# Mutations in a minibinder against NAD(P)H azoreductase

The target is NAD(P)H azoreductase from Bacilli.

Target sequence: MNVLVIGANGKIGKQLVKLLSESGEHTPTAMIRDEKQKPDFEEMGAKTAVADLEDRTEALAAAMDGMDAVVFTAGSGGHTGPDKTLLIDLDGAAKAVEAASQKGISRFLMVSAIGADDRGRWSDQIRPYFVAKHHADNILRESGLDYTIVRPGLLLDEAGTGRISAAEHLEPGGVPREDVARVLFESLRTENTRNRSFDVVSGETPVSDALEKL

Starting binder: MRTFVKEKETKSFIVNLWEDDEIDDNTVVNKVEYKNKETGEEYSTFFIVLFDKDGKTKVGEFPASAKDGSDDDPTDEELNQLRDVVAEAYE

Modelled complex:
């Protein structure tokens, strides 16, 4: 498949682009904001598309030309304010869903967060982040696209194990970013992930097996 | 509510660590204020401390709480400096 990765310059996004390129089954296009990032992605064997999530929907739609699937892994950094969370995590996702619909691209994967469906658990400090993820999830669910919403636990800066727990609801836990990227990669070829939202944390089950059992 | 934890000098930063909101019984938000020693510029971010059932701690982030792609984003090495301050506080 031709796969557009939105948020490709993020840690999950870079891991996913590498997995897609190395698979021999997919052709990744990394959506990047800055042309100076092109050499890094081309070295990985990816195509590039320059677009900004804060731009008009038409610019995002142009980046989707010829794509079979979209994977949305973008988000604002913790050092930014809640206004960036609205513009990137919420409105960027909403415009990406709209653009995919306009281009007739039905397969849409998105990274959300464990607890995004539970307002009672949103602490005040991170509440704007969860508000954005919650509503972006609902926009995608209601879009009519063949979605997959991955809700990882706390992202860890550790080597991936290739082993997870996955279910509609899990107790909070951590997960290496590398394993989240593998969940996104395997979901592209796992029918049981279509039109599903699920939590992911570290566990003892290989990623492909965990996704088949959802 | 915010409770001061420590001030720590790293290679690149003067770091002030605050313990902030709990998410649940096993999870704490850490507010990290840091000042670049060369430029004097001040920034803030947050990390999440998870206490596992074995009593070990891990320092993590929520998905997509990362960079907006600006040149002001901390490098991986800079993030490791901040993460280490948080981890040390909960050893």
């Amino acid at each position: 498949m031709n796969v557009l990765v939105i948020g490709a310059n993020g840690k999950i996004g870079k891991q996913l682009v590498k997995l897609l390129s190395e698979s021999g089954e997919h052709t990744p296009t990394a959506m990047i904001r800055d042309e100076k990032q092109k050499p890094d992605f081309e070295e990985m064997g990816a195509k590039t598309a320059v677009a900004d999530l804060e731009d008009r929907t038409e610019a995002l739609a142009a980046a989707m030309d010829g794509m079979d699937a979209v994977v949305f892994t973008a988000g604002s950094g913790g050092h930014t304010g809640p206004d960036k969370t609205l513009l990137i995590d919420l409105d960027g996702a909403a415009k990406a869903v709209e653009a995919a619909s306009q281009k007739g691209i039905s397969r849409f994967l998105m990274v959300s967060a464990i607890g995004a469906d539970d307002r009672g658990r949103w602490s005040d400090q991170i509440r704007p982040y969860f508000v954005a993820k919650h509503h972006a999830d609902n926009i995608l669910r209601e879009s009519g696209l063949d979605y997959t919403i991955v809700r990882p636990g706390l992202l860890l800066d550790e080597a991936g194990t290739g082993r997870i727990s996955a279910a509609e609801h899990l107790e909070p836990g951590g997960v290496p970013r590398e394993d989240v990227a593998r969940v996104l990669f395997e979901s592209l070829r796992t029918e049981n992930t279509r039109n599903r939202s699920f939590d992911v944390v570290s566990g003892e089950t290989p990623v492909s097996d965990a996704l088949e059992k959802l | 509510m915010r409770t001061f934890v420590k001030e720590k000098e790293t290679k690149s930063f003067i770091v002030n660590l605050w313990e902030d909101d709990e998410i649940d019984d096993n999870t704490v938000v850490n507010k990290v204020e840091y000042k670049n020693k060369e430029t004097g510029e001040e920034y803030s971010t947050f990390f999440i401390v998870l206490f596992d059932k074995d009593g070990k701690t891990k320092v993590g982030e929520f998905p997509a709480s990362a960079k907006d792609g600006s040149d002001d984003d901390p490098t991986d090495e800079e993030l490791n400096q901040l993460r280490d301050v948080v981890a040390e506080a909960y050893e």

All structures and binding changes here are computed predictions, not laboratory measurements.

1. Q: Does the binder mutation Asp71→Asn enhance binding? A: No, predicted binding is about the same. This loop position has no steady contact with the target as either residue, which may be why its charge matters little. The starting design remains the running best.

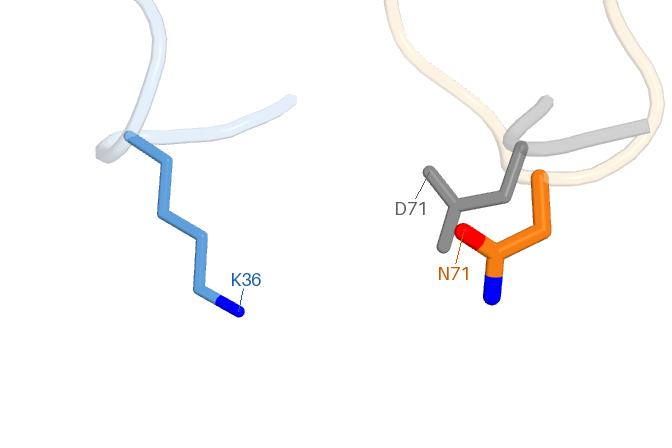
Asp71→Asn with target Lys36, showing the old side chain in gray, the new one in orange and the target residue in blue. Here and below, any dashes link polar atoms that lie close in one sampled model; the discussion ignores those that don't recur across predictions.

2. Q: In which direction does Arg83→Gln push binding? A: Sharply downward, in the prediction. Arg83, in helix 1, forms a salt bridge with target Asp157, despite lying near the target's positive Lys11. The mutant cannot be placed reliably, so its contacts are unknown, but glutamine's inability to form that bridge is a plausible cause.

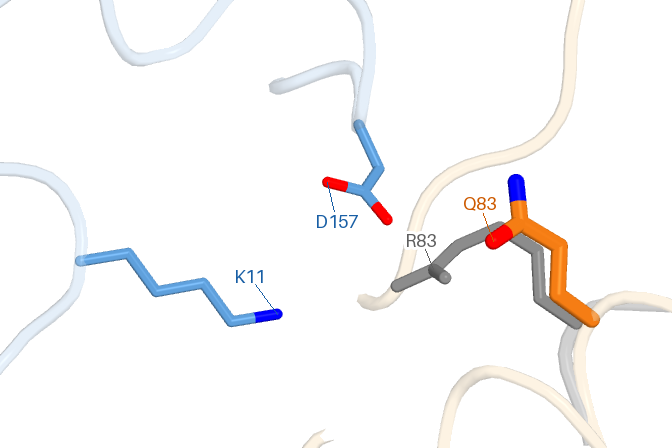
Arg83→Gln, laid onto the earlier pose, with target Lys11 and Asp157.

3. Q: Plainly, do Arg2→Leu and Tyr43→Arg help or harm binding? A: They help predicted binding, and this mutant becomes the running best. Neither old residue has a steady contact. Now Leu2, in strand 1, rests against target Gln125, and Arg43, in strand 4, grazes target His79. Binder Val29 and Phe46 lose contact with target Gln125 and Ile126, respectively. Leucine's new packing may contribute, but neither mutation is tested alone.

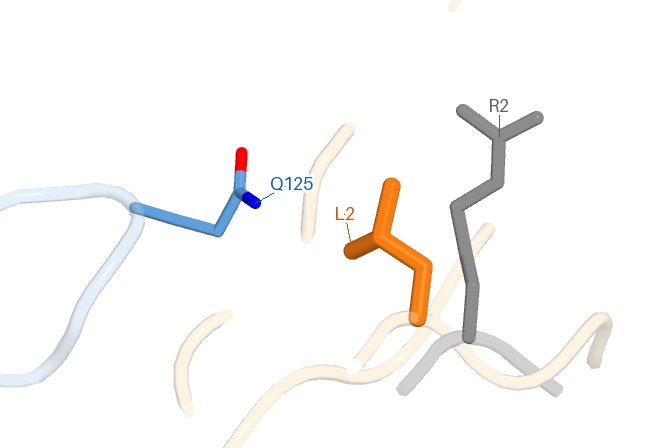
Arg2→Leu with target Gln125.

4. Q: Are Thr45→His, Leu50→Trp and Asp73→Tyr harmful or helpful to the complex? A: Roughly neutral as modelled, so they are not kept. In strand 4, the larger Trp50 reaches target Leu154, Leu156 and Gly174, where leucine meets Gly173. However, His45 in the same strand and Tyr73 in a loop both give up hydrogen bonds to target His79, while still touching it. Added packing and lost polar contacts may cancel.

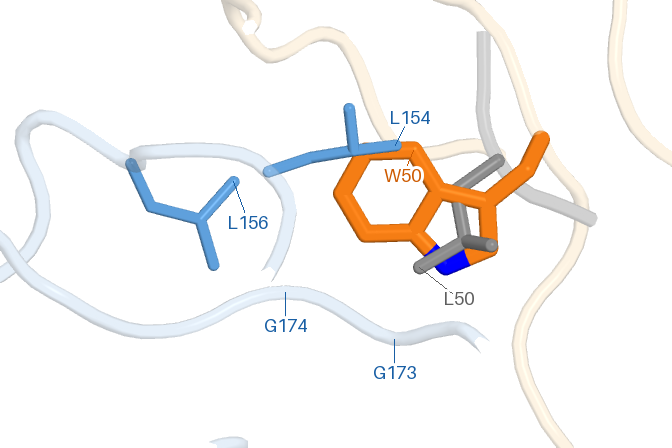
Leu50→Trp with target Leu154, Leu156, Gly173 and Gly174.

5. Q: Does Lys67→Gly sacrifice binding strength? A: No, predicted strength improves, giving a new running best. The loop lysine only brushes target Asn9 and Gly10. Glycine lightly touches target Gly10, Gly75, Ser76, Gly77 and His79, while binder Ile23 gains packing against target Arg121. Removing the side chain may let the loop settle closer to this glycine-rich surface.

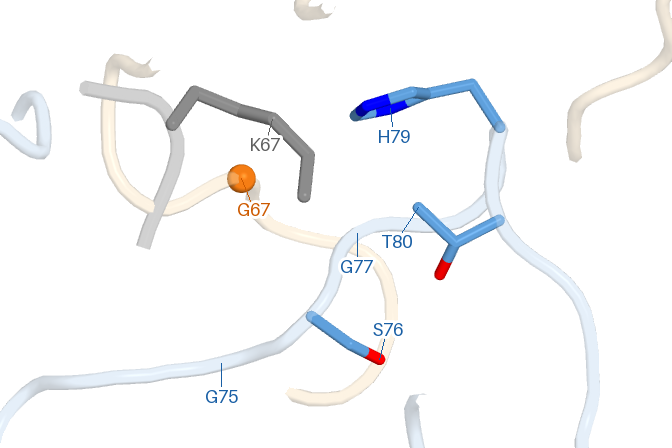
Lys67→Gly with target Gly75, Ser76, Gly77, His79 and Thr80.

6. Q: Do Asp24→Lys, Glu61→Trp and Ala66→Glu weaken or strengthen the binder's grip? A: They strengthen the predicted grip, and all three join the running best. The pose shifts. Loop residue 24 trades a salt bridge with target Arg121 and contact with Pro172 for a hydrogen bond to the target's Gly120 backbone and packing along Arg121, Trp122 and Ser123. In strand 5, residue 61 loses its backbone bond to target Leu155 and its salt bridge with Arg177; tryptophan instead lies against target Lys11 and bonds to Arg177 through its own backbone. Loop residue 66 goes from light contacts to a backbone hydrogen bond with target Gly75. Together, the new contacts appear to outweigh the lost salt bridges.

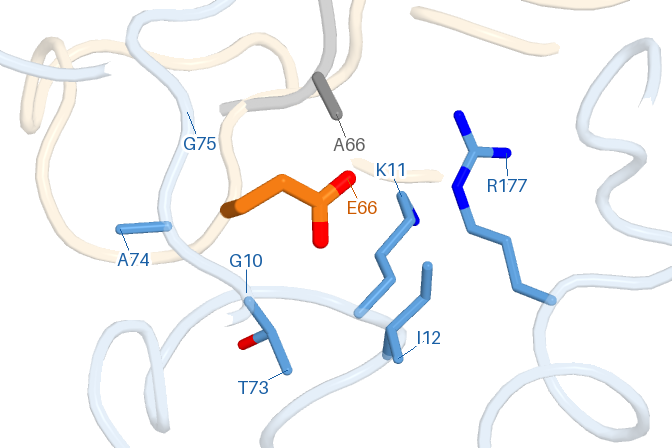
Ala66→Glu, with the old binder laid onto the new pose, and target residues including Lys11, Ile12, Gly75 and Arg177.

7. Q: Does the Phe46→Ser mutant enhance binding? A: No, it reduces predicted binding. Phe46, in strand 4, sits against target Ile126, whereas serine makes no lasting contact, and the pose shifts. A small polar side chain probably cannot cover this hydrophobic spot, and new backbone bonds elsewhere do not make up the loss.

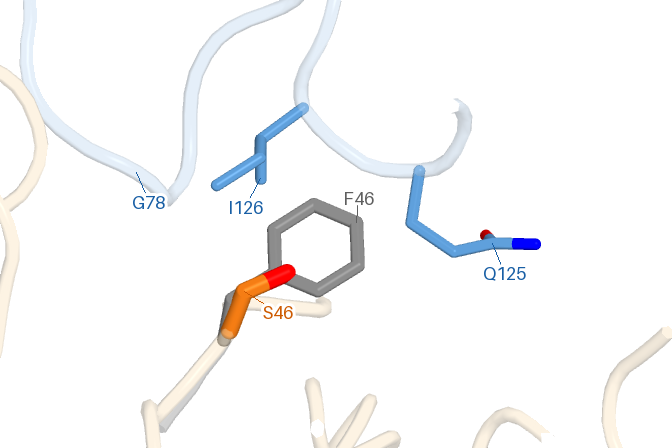
Phe46→Ser with target Gly78, Gln125 and Ile126.

8. Q: In which direction do Asp20→Val and Glu22→His push binding? A: Far downward, as computed. In strand 2, Val20 still touches target Gln125 but cannot make aspartate's hydrogen bond to it. In the following loop, His22 loses glutamate's bond to the backbone of target Asp124. Binder Leu2 and Lys24 also lose contacts, suggesting a wider loosening along this stretch of the target.

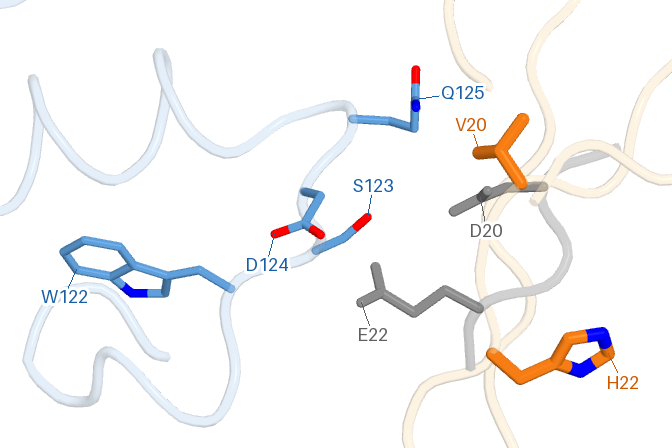
Asp20→Val and Glu22→His with target Trp122, Ser123, Asp124 and Gln125.

9. Q: Do Gly60→Ala, Glu66→Asp and Leu79→Glu help or harm binding? A: They harm predicted binding. Ala60, in strand 5, packs against target Leu154, which glycine only skims. Loop residue Asp66 keeps the bond to target Gly75 and adds bonds to the Lys11 and Ile12 backbone and a salt bridge with Arg177. In helix 1, Glu79 turns a slight contact with target Lys11 into a salt bridge, but sits near the target's negative Asp157. These gains do not explain the result. Repulsion may contribute, as may binder Asp76 losing its own bridge to Lys11.

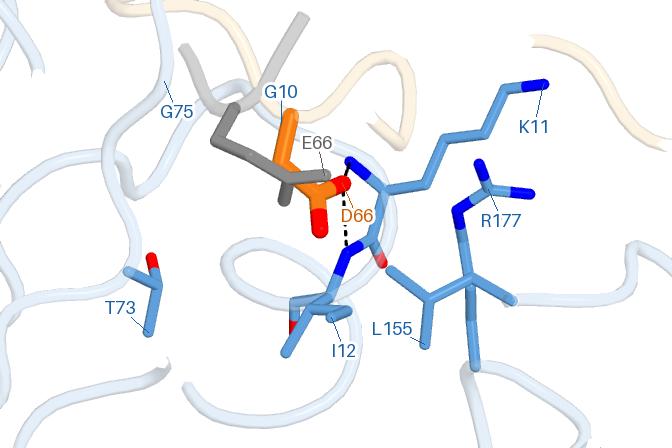
Glu66→Asp with target residues including Lys11, Ile12, Gly75 and Arg177.

10. Q: Are Glu22→Asp, Asp25→Leu and Asp68→Lys harmful or helpful to the complex? A: Very harmful in the prediction, which finds no dependable pose. All three sit in loops. In the running best, Glu22 bonds to the target's Asp124 backbone, Asp25 forms a salt bridge with target Arg121, and Asp68 grazes target Arg33 and Gly75. Shorter reach, a lost charge pair or a lysine near arginine could each be responsible.

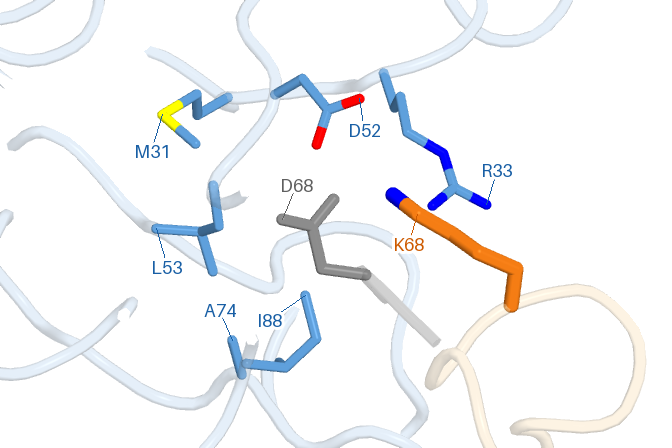
Asp68→Lys, laid onto the earlier pose, with target residues including Arg33, Asp52 and Ala74.

11. Q: Do Met1→Lys, Lys24→Asp and Pro63→Asn sacrifice binding strength? A: Yes, a great deal of predicted strength is lost. Among these loop positions, residue 1 loses a faint contact with target Gln125, and residue 24 leaves the target's Gly120–Ser123 stretch for Pro172. Asn63 makes only glancing contacts, whereas proline packs against target Tyr129 and shares a backbone bond with Gly78. The changes at 24 and 63 seem the likelier causes.

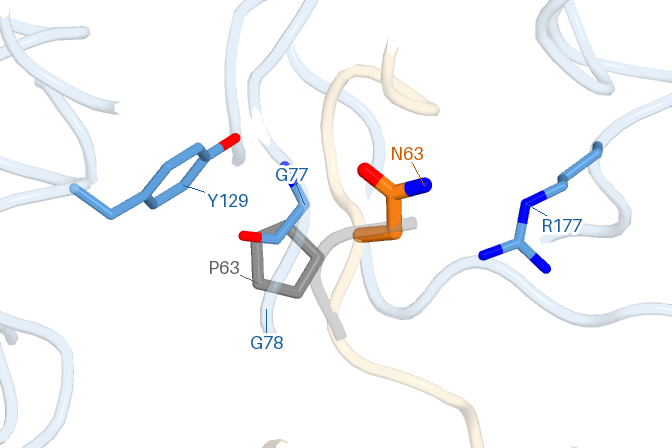
Pro63→Asn with target Gly77, Gly78, Tyr129 and Arg177.

12. Q: Do Ser44→Asn and Leu79→Glu weaken or strengthen the grip? A: They weaken the modelled grip. Residue 44, in strand 4, brushes target Gly78 and His79 before and after. Glu79 again pairs with target Lys11 while approaching Asp157, and binder Trp61 loses its bond to target Arg177, as it also does in mutant 9. An acid at 79 may suit this mixed-charge patch poorly, though it is never tested alone.

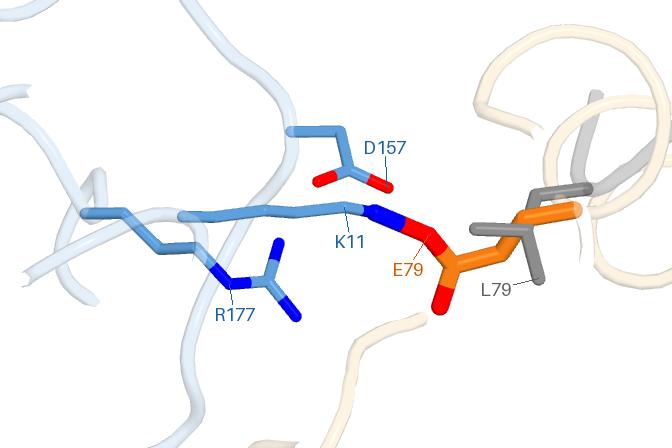
Leu79→Glu with target Lys11, Asp157 and Arg177.

13. Q: Does combining Gly60→Glu, Phe62→Ile and Asp73→Met enhance binding? A: No, predicted binding falls steeply. In strand 5, Glu60 replaces light contacts with packing against target Leu154 and Leu156 and a bond to the Asp157 backbone. Nearby Ile62 keeps phenylalanine's contact with target Ile126 but not Tyr129. Loop residue Met73 touches target His79 without aspartate's hydrogen bond. Lost aromatic and polar contacts may outweigh the gains.

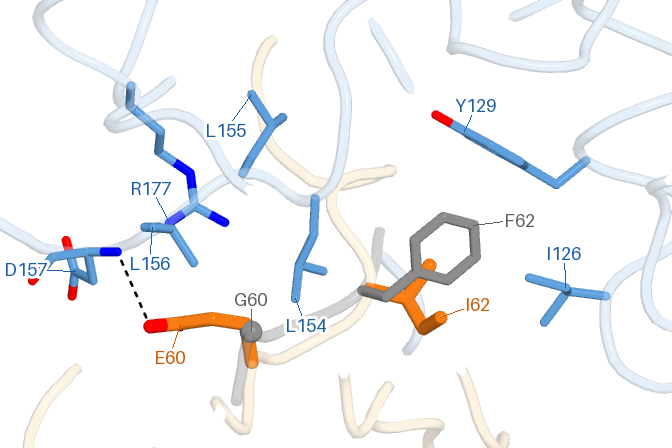
Gly60→Glu and Phe62→Ile with target residues including Ile126, Tyr129, Leu154, Leu156 and Asp157.

14. Q: Which way do Leu2→Gln and Pro63→Leu push binding? A: Downward, by prediction. Gln2, in strand 1, keeps the packing against target Gln125 and adds a hydrogen bond, while binder Asp20 loses its bond to that residue. Leu63 still meets target Tyr129 but, like Asn63, lacks the backbone bond to Gly78. Proline's rigid ring may hold the binder loop in shape for that bond.

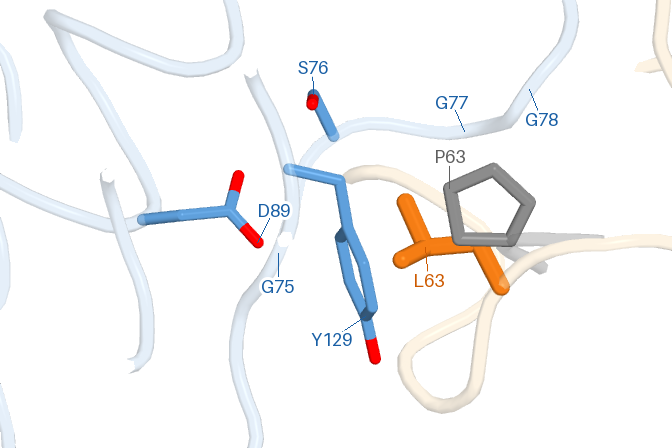
Pro63→Leu with target residues including Gly77, Gly78 and Tyr129.

15. Q: Plainly, do Glu22→Val, Lys24→Arg and Glu66→Leu help or harm binding? A: They harm computed binding. All lie in loops. Arg24 preserves most of lysine's contacts, missing target Ser123. Val22 loses the bond to the target's Asp124 backbone, and Leu66 exchanges the backbone bond with target Gly75 for slight contact with Gly77 and Gly78. Nonpolar residues may be a poor match for these stretches of target backbone.

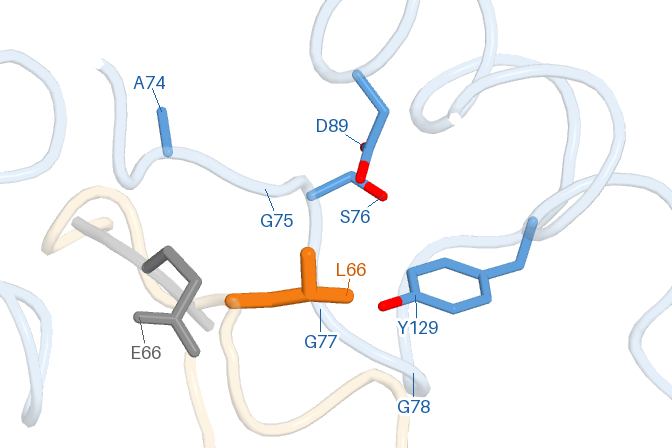
Glu66→Leu with target residues including Gly75, Gly77 and Gly78.

The best design overall is mutant 6, predicted to bind far better than the start, with a confidently modelled interface. It carries Arg2→Leu, Asp24→Lys, Tyr43→Arg, Glu61→Trp, Ala66→Glu and Lys67→Gly.

Final binder: MLTFVKEKETKSFIVNLWEDDEIKDNTVVNKVEYKNKETGEERSTFFIVLFDKDGKTKVGWFPASEGDGSDDDPTDEELNQLRDVVAEAYE

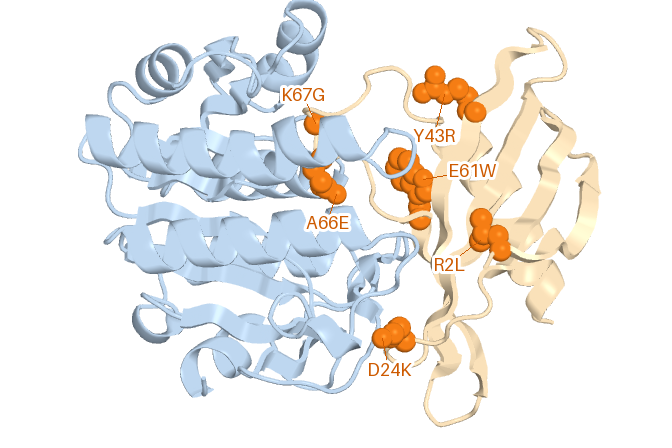
The final complex, with the target pale blue, the binder pale orange and side chains that differ from the start as orange spheres.

What does this target want from a binder? The clearest evidence comes from single mutations, where the predictions favor a positive Arg83 opposite target Asp157, a large hydrophobic Phe46 against target Ile126, and glycine over lysine at 67, beside the target's glycine-rich loops.

Combined mutations support the rest less directly. Along target Gly120–Gln125, the predictions favor Leu2 for packing, acids at binder positions 20, 22 and 25 for hydrogen bonds and a salt bridge, and a long Lys24. They favor an aromatic Phe62 and a rigid Pro63 against target Tyr129, a bulky Trp61 against target Lys11, and Glu66 with its backbone bonded to target Gly75.

The predictions disfavor shrinking the binder's aromatics at 46 and 62, replacing its hydrogen-bonding acids at 20 and 22 with nonpolar residues, enlarging Gly60, or placing an acid at 79 near target Asp157. Extra contacts alone are a poor guide, since several mutants gain them, lose existing hydrogen bonds and rank lower.